# Side-chain swaps in a nanobody against a helix-turn-helix regulator

The target was a helix-turn-helix transcriptional regulator from Eubacteriales, possibly just one domain of it: MRYYEKIREIREDRGYTQQQIADILCVGQRTYSDYESGKTRIPLESAMLLARFYNVSLDYLVGITECAYPYPKTK

The starting binder was this nanobody (VHH): QVQLQESGGGLVQAGGSLRLSCAASGNISSFIFIGWYRQAPGKEREFVAGILFELPRQADSVKGRFTISRDNAKNTVYLQMNSLKPEDTAVYYCAALEPGQPDFYWGQGTQVTVSS

In silico complex, binder last:
């Protein structure tokens, strides 16, 4: 599974639309759709915001781990 | 549950300034996002400016002209709009996102009209 396919899977499992996530990232829906299809590489800052929004580790977001439990956070 | 009330819209000449206010019923310091979107006739709603995870952000089309700020004691966010252009004509919506909520809260909107 490619990392952008994992990102799409998490959004769908959580019940969010692409428009809702695009709004959170302050981008257009078309831009966000390109992130999920791999047409455009998602910026690291946007991936960090998604991990924070979903309350998961960045590793989980991109599919490096199956553990959804977040690491302890710095302040 | 969260209520948002915009004010400060109106008619202004190009090059002029306007300040929008959005009063929130909740504690705005706890929001993931609070800020402004706009929608011109026949166009999709677009991001204007906001505070996301405590960081101010602005759309490229308004950078250098619009300034976002908030007053946590008054639960109010402000959009200072300078050097207004006819292209800025739109309904401006206050928007907010609480932790753990899937949807934005939206205000009713306030009309901004910029005449040439």
């Amino acid at each position: 599974m490619r990392y952008y396919e994992k990102i799409r899977e998490i959004r769908e499992d959580r019940g969010y639309t692409q428009q809702q996530i695009a709004d959170i990232l302050c981008v257009g829906q078309r831009t966000y759709s390109d992130y999920e299809s791999g047409k455009t590489r998602i910026p690291l800052e946007s991936a960090m915001l998604l991990a924070r929004f979903y309350n998961v580790s960045l590793d989980y977001l991109v599919g490096i781990t199956e553990c959804a439990y977040p690491y302890p956070k710095t302040k | 549950q969260v209520q948002l009330q915009e004010s400060g819209g109106g008619l202004v000449q190009a090059g002029g300034s306007l300040r929008l206010s959005c009063a929130a019923s909740g504690n705005i310091s706890s929001f993931i996002f609070i800020g402004w979107y706009r929608q011109a006739p026949g166009k999709e709603r677009e991001f204007v400016a906001g505070i996301l995870f405590e960081l101010p952000r602005q759309a490229d089309s308004v950078k250098g002209r619009f300034t976002i700020s908030r007053d946590n004691a008054k639960n109010t966010v402000y959009l200072q709009m300078n050097s207004l252009k006819p292209e800025d004509t739109a309904v401006y919506y206050c928007a907010a996102l609480e932790p753990g909520q899937p949807d934005f809260y939206w205000g009713q909107g306030t009309q901004v009209t910029v005449s040439s």

The target site comprised Arg14, Gln20, Asp23, Ile24, Leu25, Leu49, Arg52 and Phe53 in helices, plus Gly15, Tyr16 and Cys26 in loops. The nanobody met it with all three CDR loops and with framework residues Tyr37, Arg45 and Phe47. Numbering is sequential along each chain, not by an antibody scheme, and both chains began with a Phe53.

All structures and binding outcomes here were computed, and none was measured. Every swap was in the nanobody, and each mutant was built on and compared with the reference, meaning the best design so far.

## R57V/Q101P

Arg57 in CDR2 grazed target Leu25, Cys26 and Leu49, while Gln101 in CDR3 brushed Tyr16. Swapping both was predicted to weaken binding. The mutant had no reliable pose, so no contacts could explain the loss.

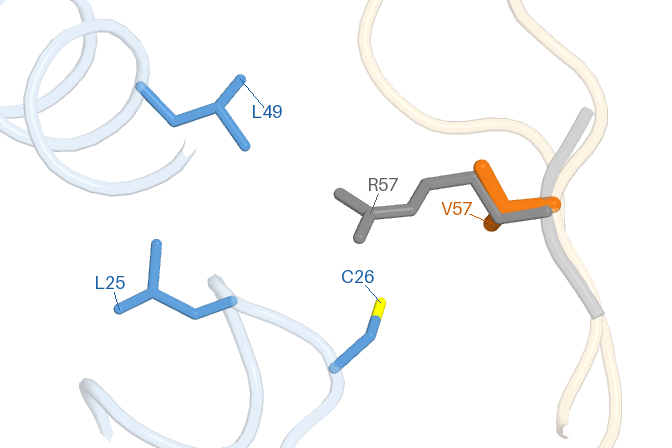
R57V overlaid on the reference pose near target Leu25, Cys26 and Leu49, with the old side chain gray, the new one orange and target residues blue. Each close-up shows one of several predicted models, with close polar atoms joined by dashes; a bond that most other predictions lack is treated as absent in the text.

## R57E/P102S

This mutant reversed the charge at 57 and replaced CDR3's Pro102, whose backbone hydrogen-bonded to target Gln20. Predicted binding weakened, again without a trustworthy pose. Serine may have loosened the loop, but its effect could not be separated from the glutamate's.

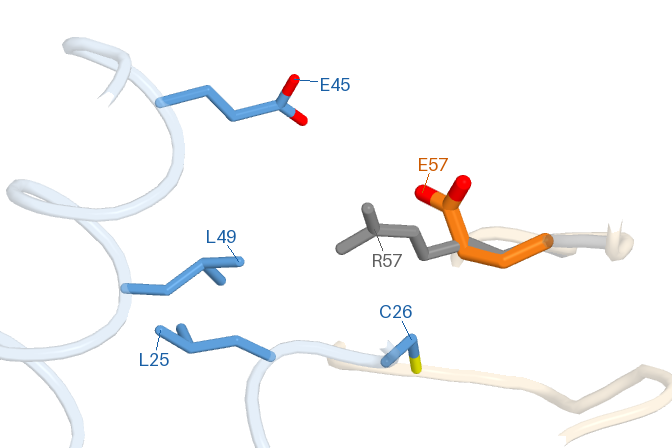
R57E overlaid on the reference pose near target Leu25, Cys26, Glu45 and Leu49.

## R57I/P102L

The same two positions, one beside target Leu25 and Cys26 and the other at Gln20, received branched hydrophobic side chains. These too were predicted to weaken binding. No dependable pose emerged, the cause stayed open, and the starting design remained the reference.

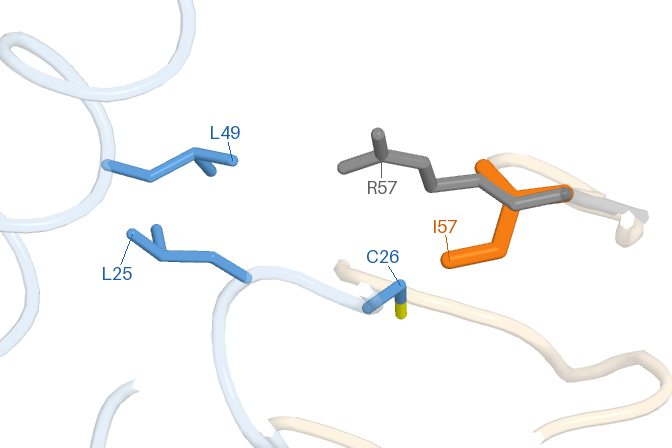
R57I overlaid on the reference pose near target Leu25, Cys26 and Leu49.

## F53G/F104Y

Binder Phe53 in CDR2 lay against target Leu49 and Arg52, and Phe104 in CDR3 against Asp23 and Ile24. The pair of swaps was predicted to strengthen binding and became the reference.

The pose shifted. Gly53 made no lasting contact, but Tyr104 rested on target Gln20 and hydrogen-bonded to Asp23. Binder Tyr37 gained a hydrogen bond to Asp23 too, while Phe31 reached target Asn55 and Phe33 reached Ile24. Tyrosine plausibly suited this polar patch, though either swap could have driven the gain.

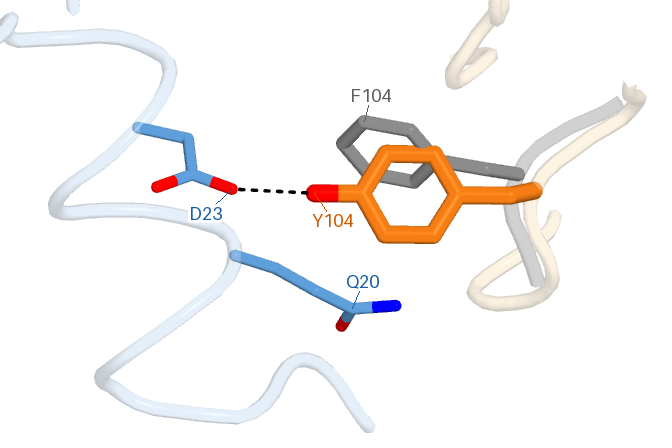
F104Y beside target Gln20 and Asp23, with the old binder overlaid on the new pose.

## L52M

Binder Leu52 in CDR2 touched target Leu49, Arg52 and Phe53. Methionine left predicted binding about the same and was not kept. It held Leu49 and Phe53 but let go of Arg52, and binder Phe31 lost Asn55. Either hydrophobic side chain apparently served here.

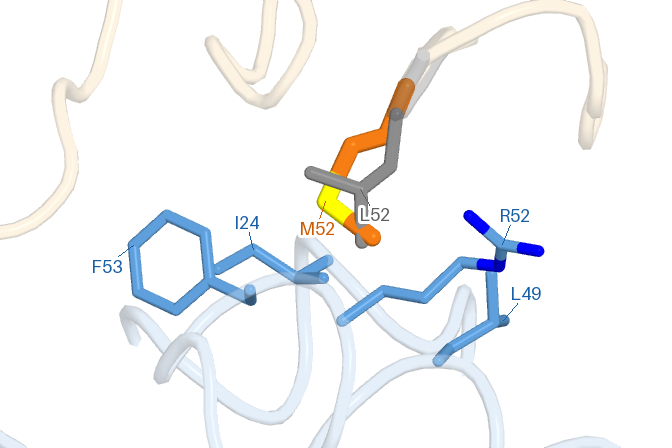
L52M among target Ile24, Leu49, Arg52 and Phe53.

## F33W/G53F

Phe33 in CDR1 sat on target Ile24, and Gly53 had no stable partner. Enlarging the first and restoring phenylalanine at the second was predicted to strengthen binding greatly, making this the reference.

Trp33 covered target Asp23 as well as Ile24, and binder Phe53 met target Arg52 and Phe53. Binder Ile32 also reached target Phe53, Leu52 moved from that ring to Ile24, and Glu54 formed a salt bridge with Arg52. Binder Phe31 left Asn55, and Tyr37 stopped packing on Asp23. The added aromatic surface probably filled the interface better, although neither swap was tested alone.

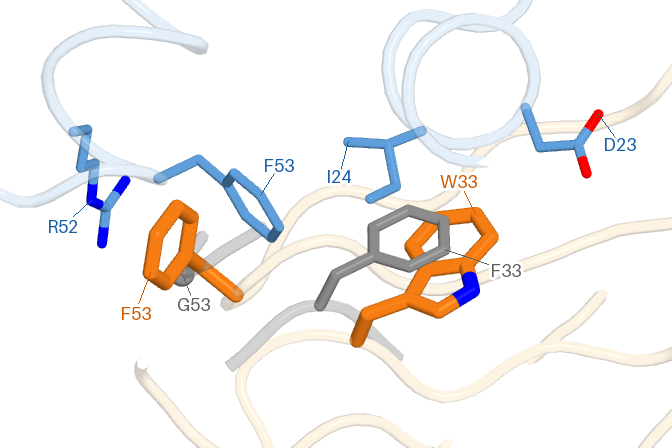
F33W and G53F with target Asp23, Ile24, Arg52 and Phe53.

## Q58Y/Y104F

Gln58 in CDR2 only skimmed target Cys26, while Tyr104 leaned on Gln20. This mutant was predicted to weaken binding sharply. Both new residues kept those contacts, and binder Leu97 even gained target Phe53, so the contacts did not explain the drop. The missing hydroxyl at 104 and the bulk at 58 were both suspects.

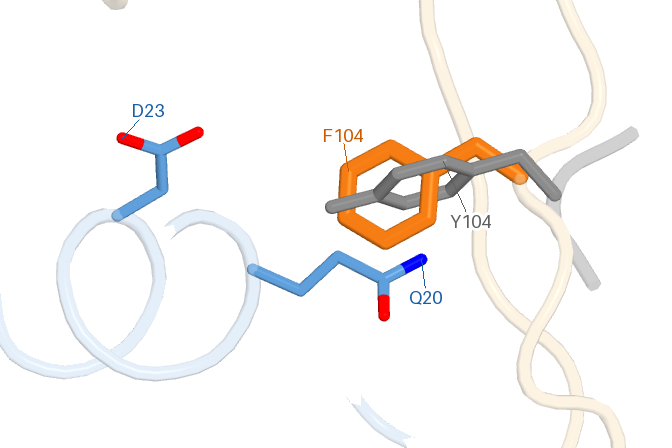
Y104F beside target Gln20 and Asp23.

## I32V/Y104I

Ile32 in CDR1 rested on target Phe53, and Tyr104 on Gln20. Shrinking both was predicted to weaken binding.

Val32 kept its contact, but Ile104 hardly reached Gln20, and binder Pro102 lost Gly15. New contacts from binder Tyr37, Leu55 and Arg57 to target Asp23, Leu49 and Leu25, respectively, did not compensate. Isoleucine may have covered Gln20 less well than a flat ring, though valine could have contributed.

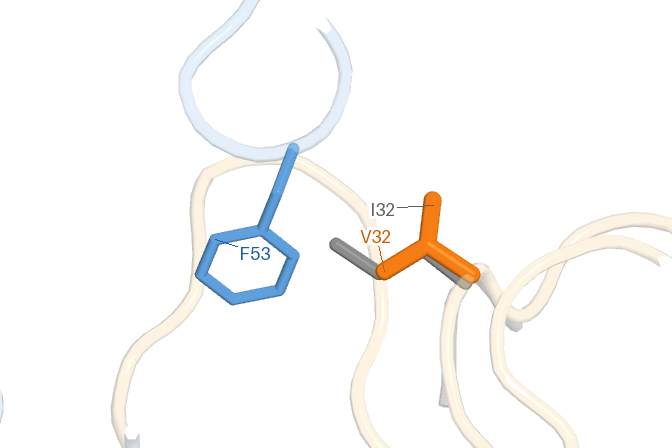
I32V against target Phe53.

## F53N/E54Y

Binder Phe53 lay on target Arg52 and Phe53, and its neighbor Glu54 paired with Arg52. Replacing them brought a large predicted weakening of binding.

Asn53 only grazed Arg52, and Tyr54 found no consistent partner. Binder Ile32 lost target Phe53 and Leu52 lost Ile24, despite new packing by Trp33, Tyr37 and Leu52 elsewhere. Disrupted hydrophobic packing was a plausible cause, but the swaps' shares were unresolved.

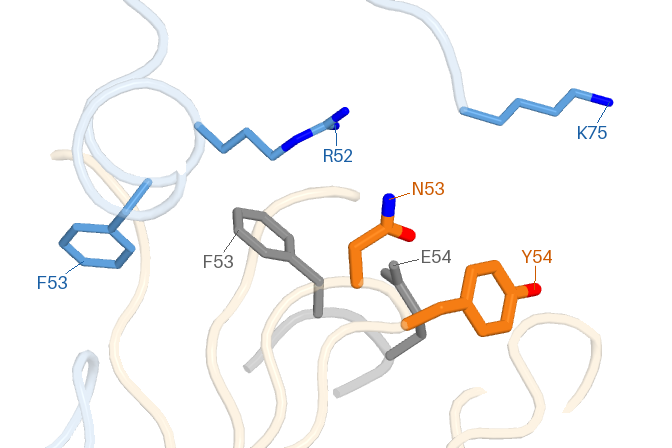
F53N and E54Y with target Arg52, Phe53 and Lys75.

## R57F/Q101A

In this reference, Arg57 touched target Cys26 and hydrogen-bonded to the Ile24 backbone, while Gln101 brushed Tyr16. Binding was predicted to weaken substantially with the two swaps.

Phe57 kept Cys26 without the hydrogen bond, and Ala101 gained a backbone hydrogen bond to Tyr16. Binder Tyr37 regained packing on Asp23, while Pro102 lost Gly15. A rigid ring may have fitted poorly at 57, but the contacts gave no clear answer.

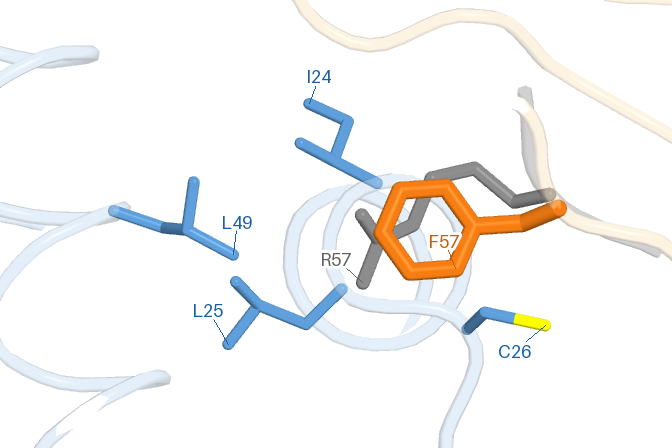
R57F near target Ile24, Leu25, Cys26 and Leu49.

## R57M

Here Arg57, with its Cys26 contact and hydrogen bond to the target's Ile24 backbone, was swapped alone. Methionine was predicted to strengthen binding, and this mutant became the reference.

Met57 stayed on Cys26. Binder Tyr37, Leu55 and Leu97 gained packing on target Asp23, Leu49 and Ile24, respectively, while Trp33 left Asp23. The arginine's hydrogen bond was evidently dispensable. A flexible, uncharged chain probably suited this nonpolar patch better than the branched, aromatic or charged alternatives, although the earlier replacements all came with a second swap.

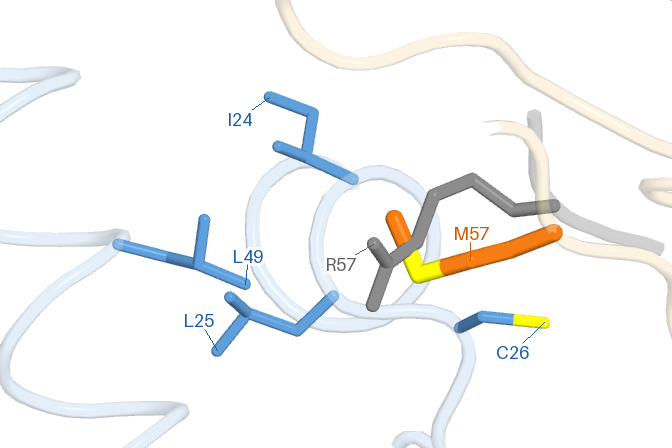
R57M near target Ile24, Leu25, Cys26 and Leu49.

## F53Y

This swap added a hydroxyl to binder Phe53, the ring lying against target Arg52 and Phe53. It was predicted to weaken binding.

Tyr53 stayed on Arg52 and hydrogen-bonded to its backbone, but lost target Phe53. Binder Leu52 traded Ile24 and Leu49 for that ring, Leu55 lost Leu49, and Trp33 regained Asp23. Satisfying the hydroxyl seemingly cost more in CDR2 packing than the new bond returned.

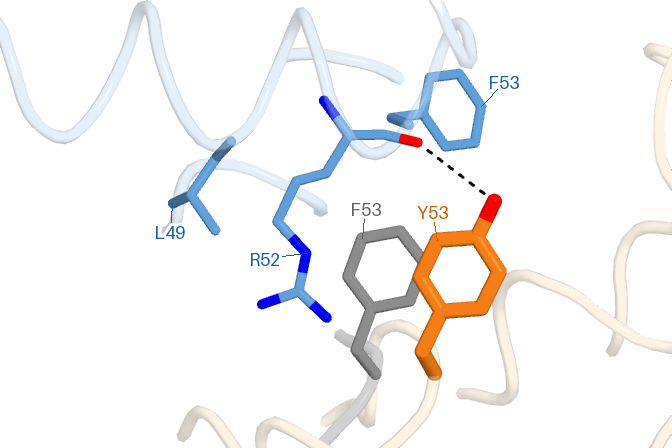
F53Y with target Leu49, Arg52 and Phe53.

## Y104H

Binder Tyr104, resting on target Gln20, was changed to histidine. Predicted binding weakened severely, and no reliable pose remained. As a lone swap, this pointed directly to position 104, where a smaller polar ring apparently could not stand in for tyrosine.

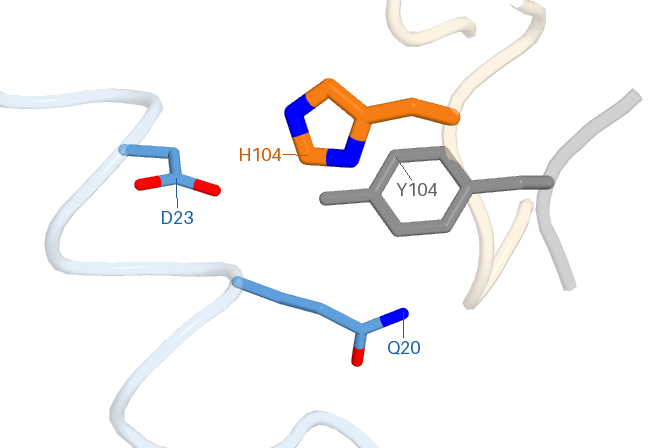
Y104H beside target Gln20 and Asp23.

## Q58E/Q101G

Both glutamines were peripheral, with Gln58 skimming target Cys26 and Gln101 skimming Tyr16. The double swap was predicted to strengthen binding and was carried forward as the reference.

The new residues made equally faint contact, but binder Leu97 moved from target Ile24 to Tyr16. Glycine may have let CDR3 settle differently, though the contacts did not show which swap helped.

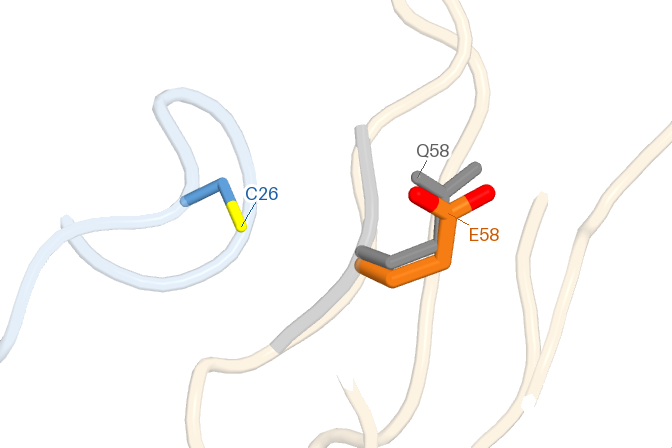
Q58E near target Cys26.

## L55M

Leu55 in CDR2 sat against target Leu49. Predicted binding was essentially unchanged with methionine, so the reference stood. Met55 kept Leu49, while binder Met57 lost a contact with Leu25. Like position 52, this one seemed to accept either hydrophobic chain.

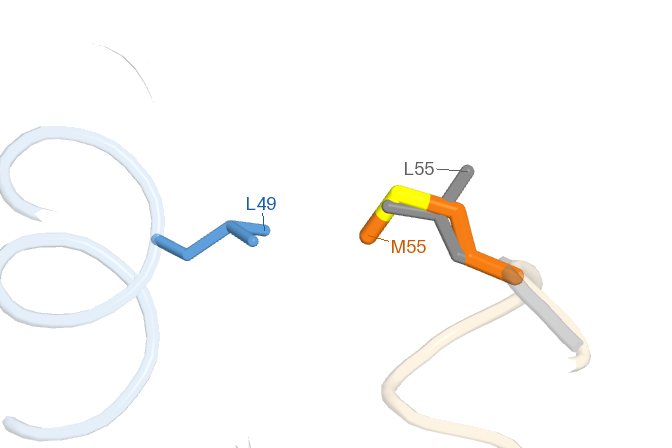
L55M against target Leu49.

## E58I/L97G

Glu58 was just within reach of target Cys26, whereas Leu97 in CDR3 touched both Tyr16 and Phe53. The mutant was predicted to weaken binding drastically and had no dependable pose. Removing the leucine that bridged those target rings was the likelier cause, but it was not isolated.

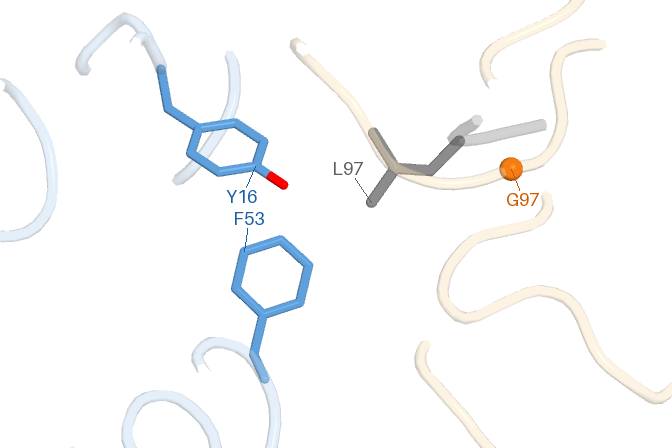
L97G overlaid on the reference pose near target Tyr16 and Phe53.

## W33H/E54D

Binder Trp33 covered target Ile24, and Glu54 held the salt bridge to Arg52. The smaller pair made little difference to predicted binding and was not adopted.

His33 still touched Ile24, but Asp54 had no lasting contact. Binder Met57 also lost Leu25, and Leu97 lost Tyr16. Unless the swaps offset each other, neither the full tryptophan ring nor the salt bridge was essential.

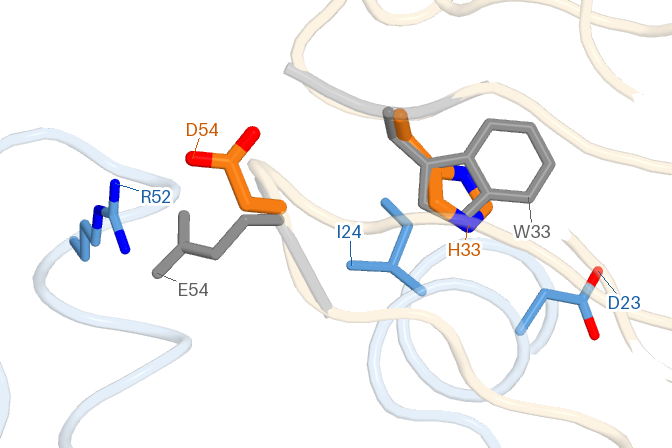
W33H and E54D with target Asp23, Ile24 and Arg52.

## E54Y/P102Y

Binder Glu54 paired with target Arg52, while Pro102 lay on Gly15 and Tyr16 and made a backbone hydrogen bond to Gln20. Tyrosine at both was predicted to weaken binding markedly.

Tyr54 had no stable partner, Tyr102 kept the proline's contacts, and binder Gly101 added a backbone hydrogen bond to Tyr16. Since Asp54 had lost the salt bridge with little effect, awkward bulk at 54 or lost loop rigidity at 102 seemed likelier explanations.

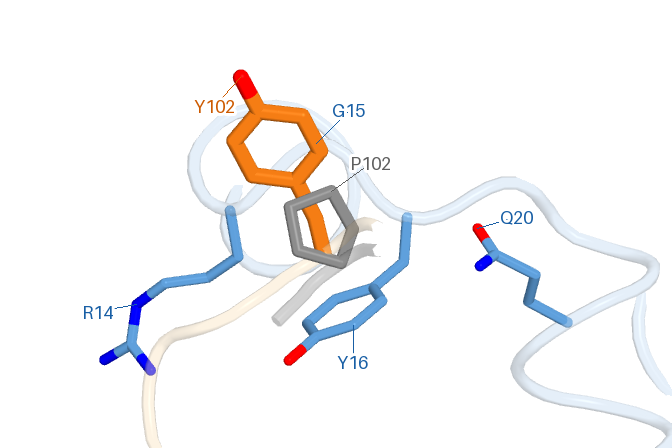
P102Y with target Arg14, Gly15, Tyr16 and Gln20.

## The resulting design

The best design overall carried F33W/R57M/Q58E/Q101G/F104Y: QVQLQESGGGLVQAGGSLRLSCAASGNISSFIWIGWYRQAPGKEREFVAGILFELPMEADSVKGRFTISRDNAKNTVYLQMNSLKPEDTAVYYCAALEPGGPDYYWGQGTQVTVSS

It was predicted to bind far more strongly than the starting nanobody, with a confidently modelled interface.

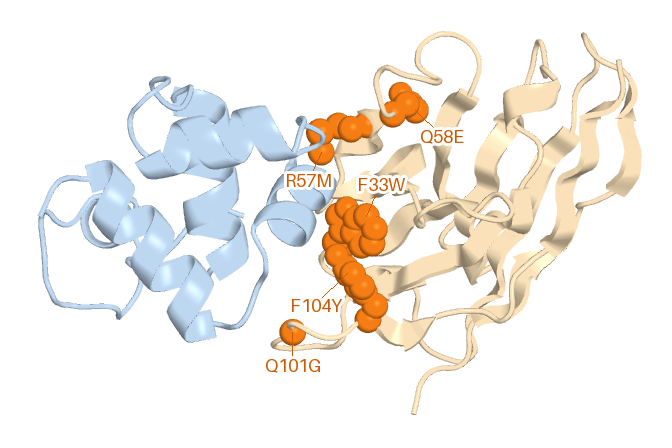
The final complex, with the target pale blue, the binder pale orange and the side chains that differ from the start as orange spheres.

## What this target wants from a binder

The predictions favored broad hydrophobic cover of target Ile24, Leu49 and Phe53, supplied by binder Ile32, Trp33, Leu52, Phe53, Leu55 and Leu97, with Leu97 also reaching Tyr16. Leucine or methionine served at 52 and 55, and histidine appeared tolerable at 33. Single swaps gave the firmest preferences: methionine over arginine at 57, beside target Leu25 and Cys26, phenylalanine over tyrosine at 53, and tyrosine over histidine at 104.

On the polar side, the predictions favored keeping binder Tyr104 and Pro102 at target Gln20, with framework Tyr37 and Phe47 at Asp23. Glu58 and Gly101 helped as a pair, while the salt bridge from Glu54 to target Arg52 looked optional.

On the weaker evidence of paired swaps, they argued against replacing Pro102, stripping the side chain from 97, or placing aromatic rings at 54, 57 or 58. They also cautioned against giving up hydrophobic packing for an extra hydrogen bond.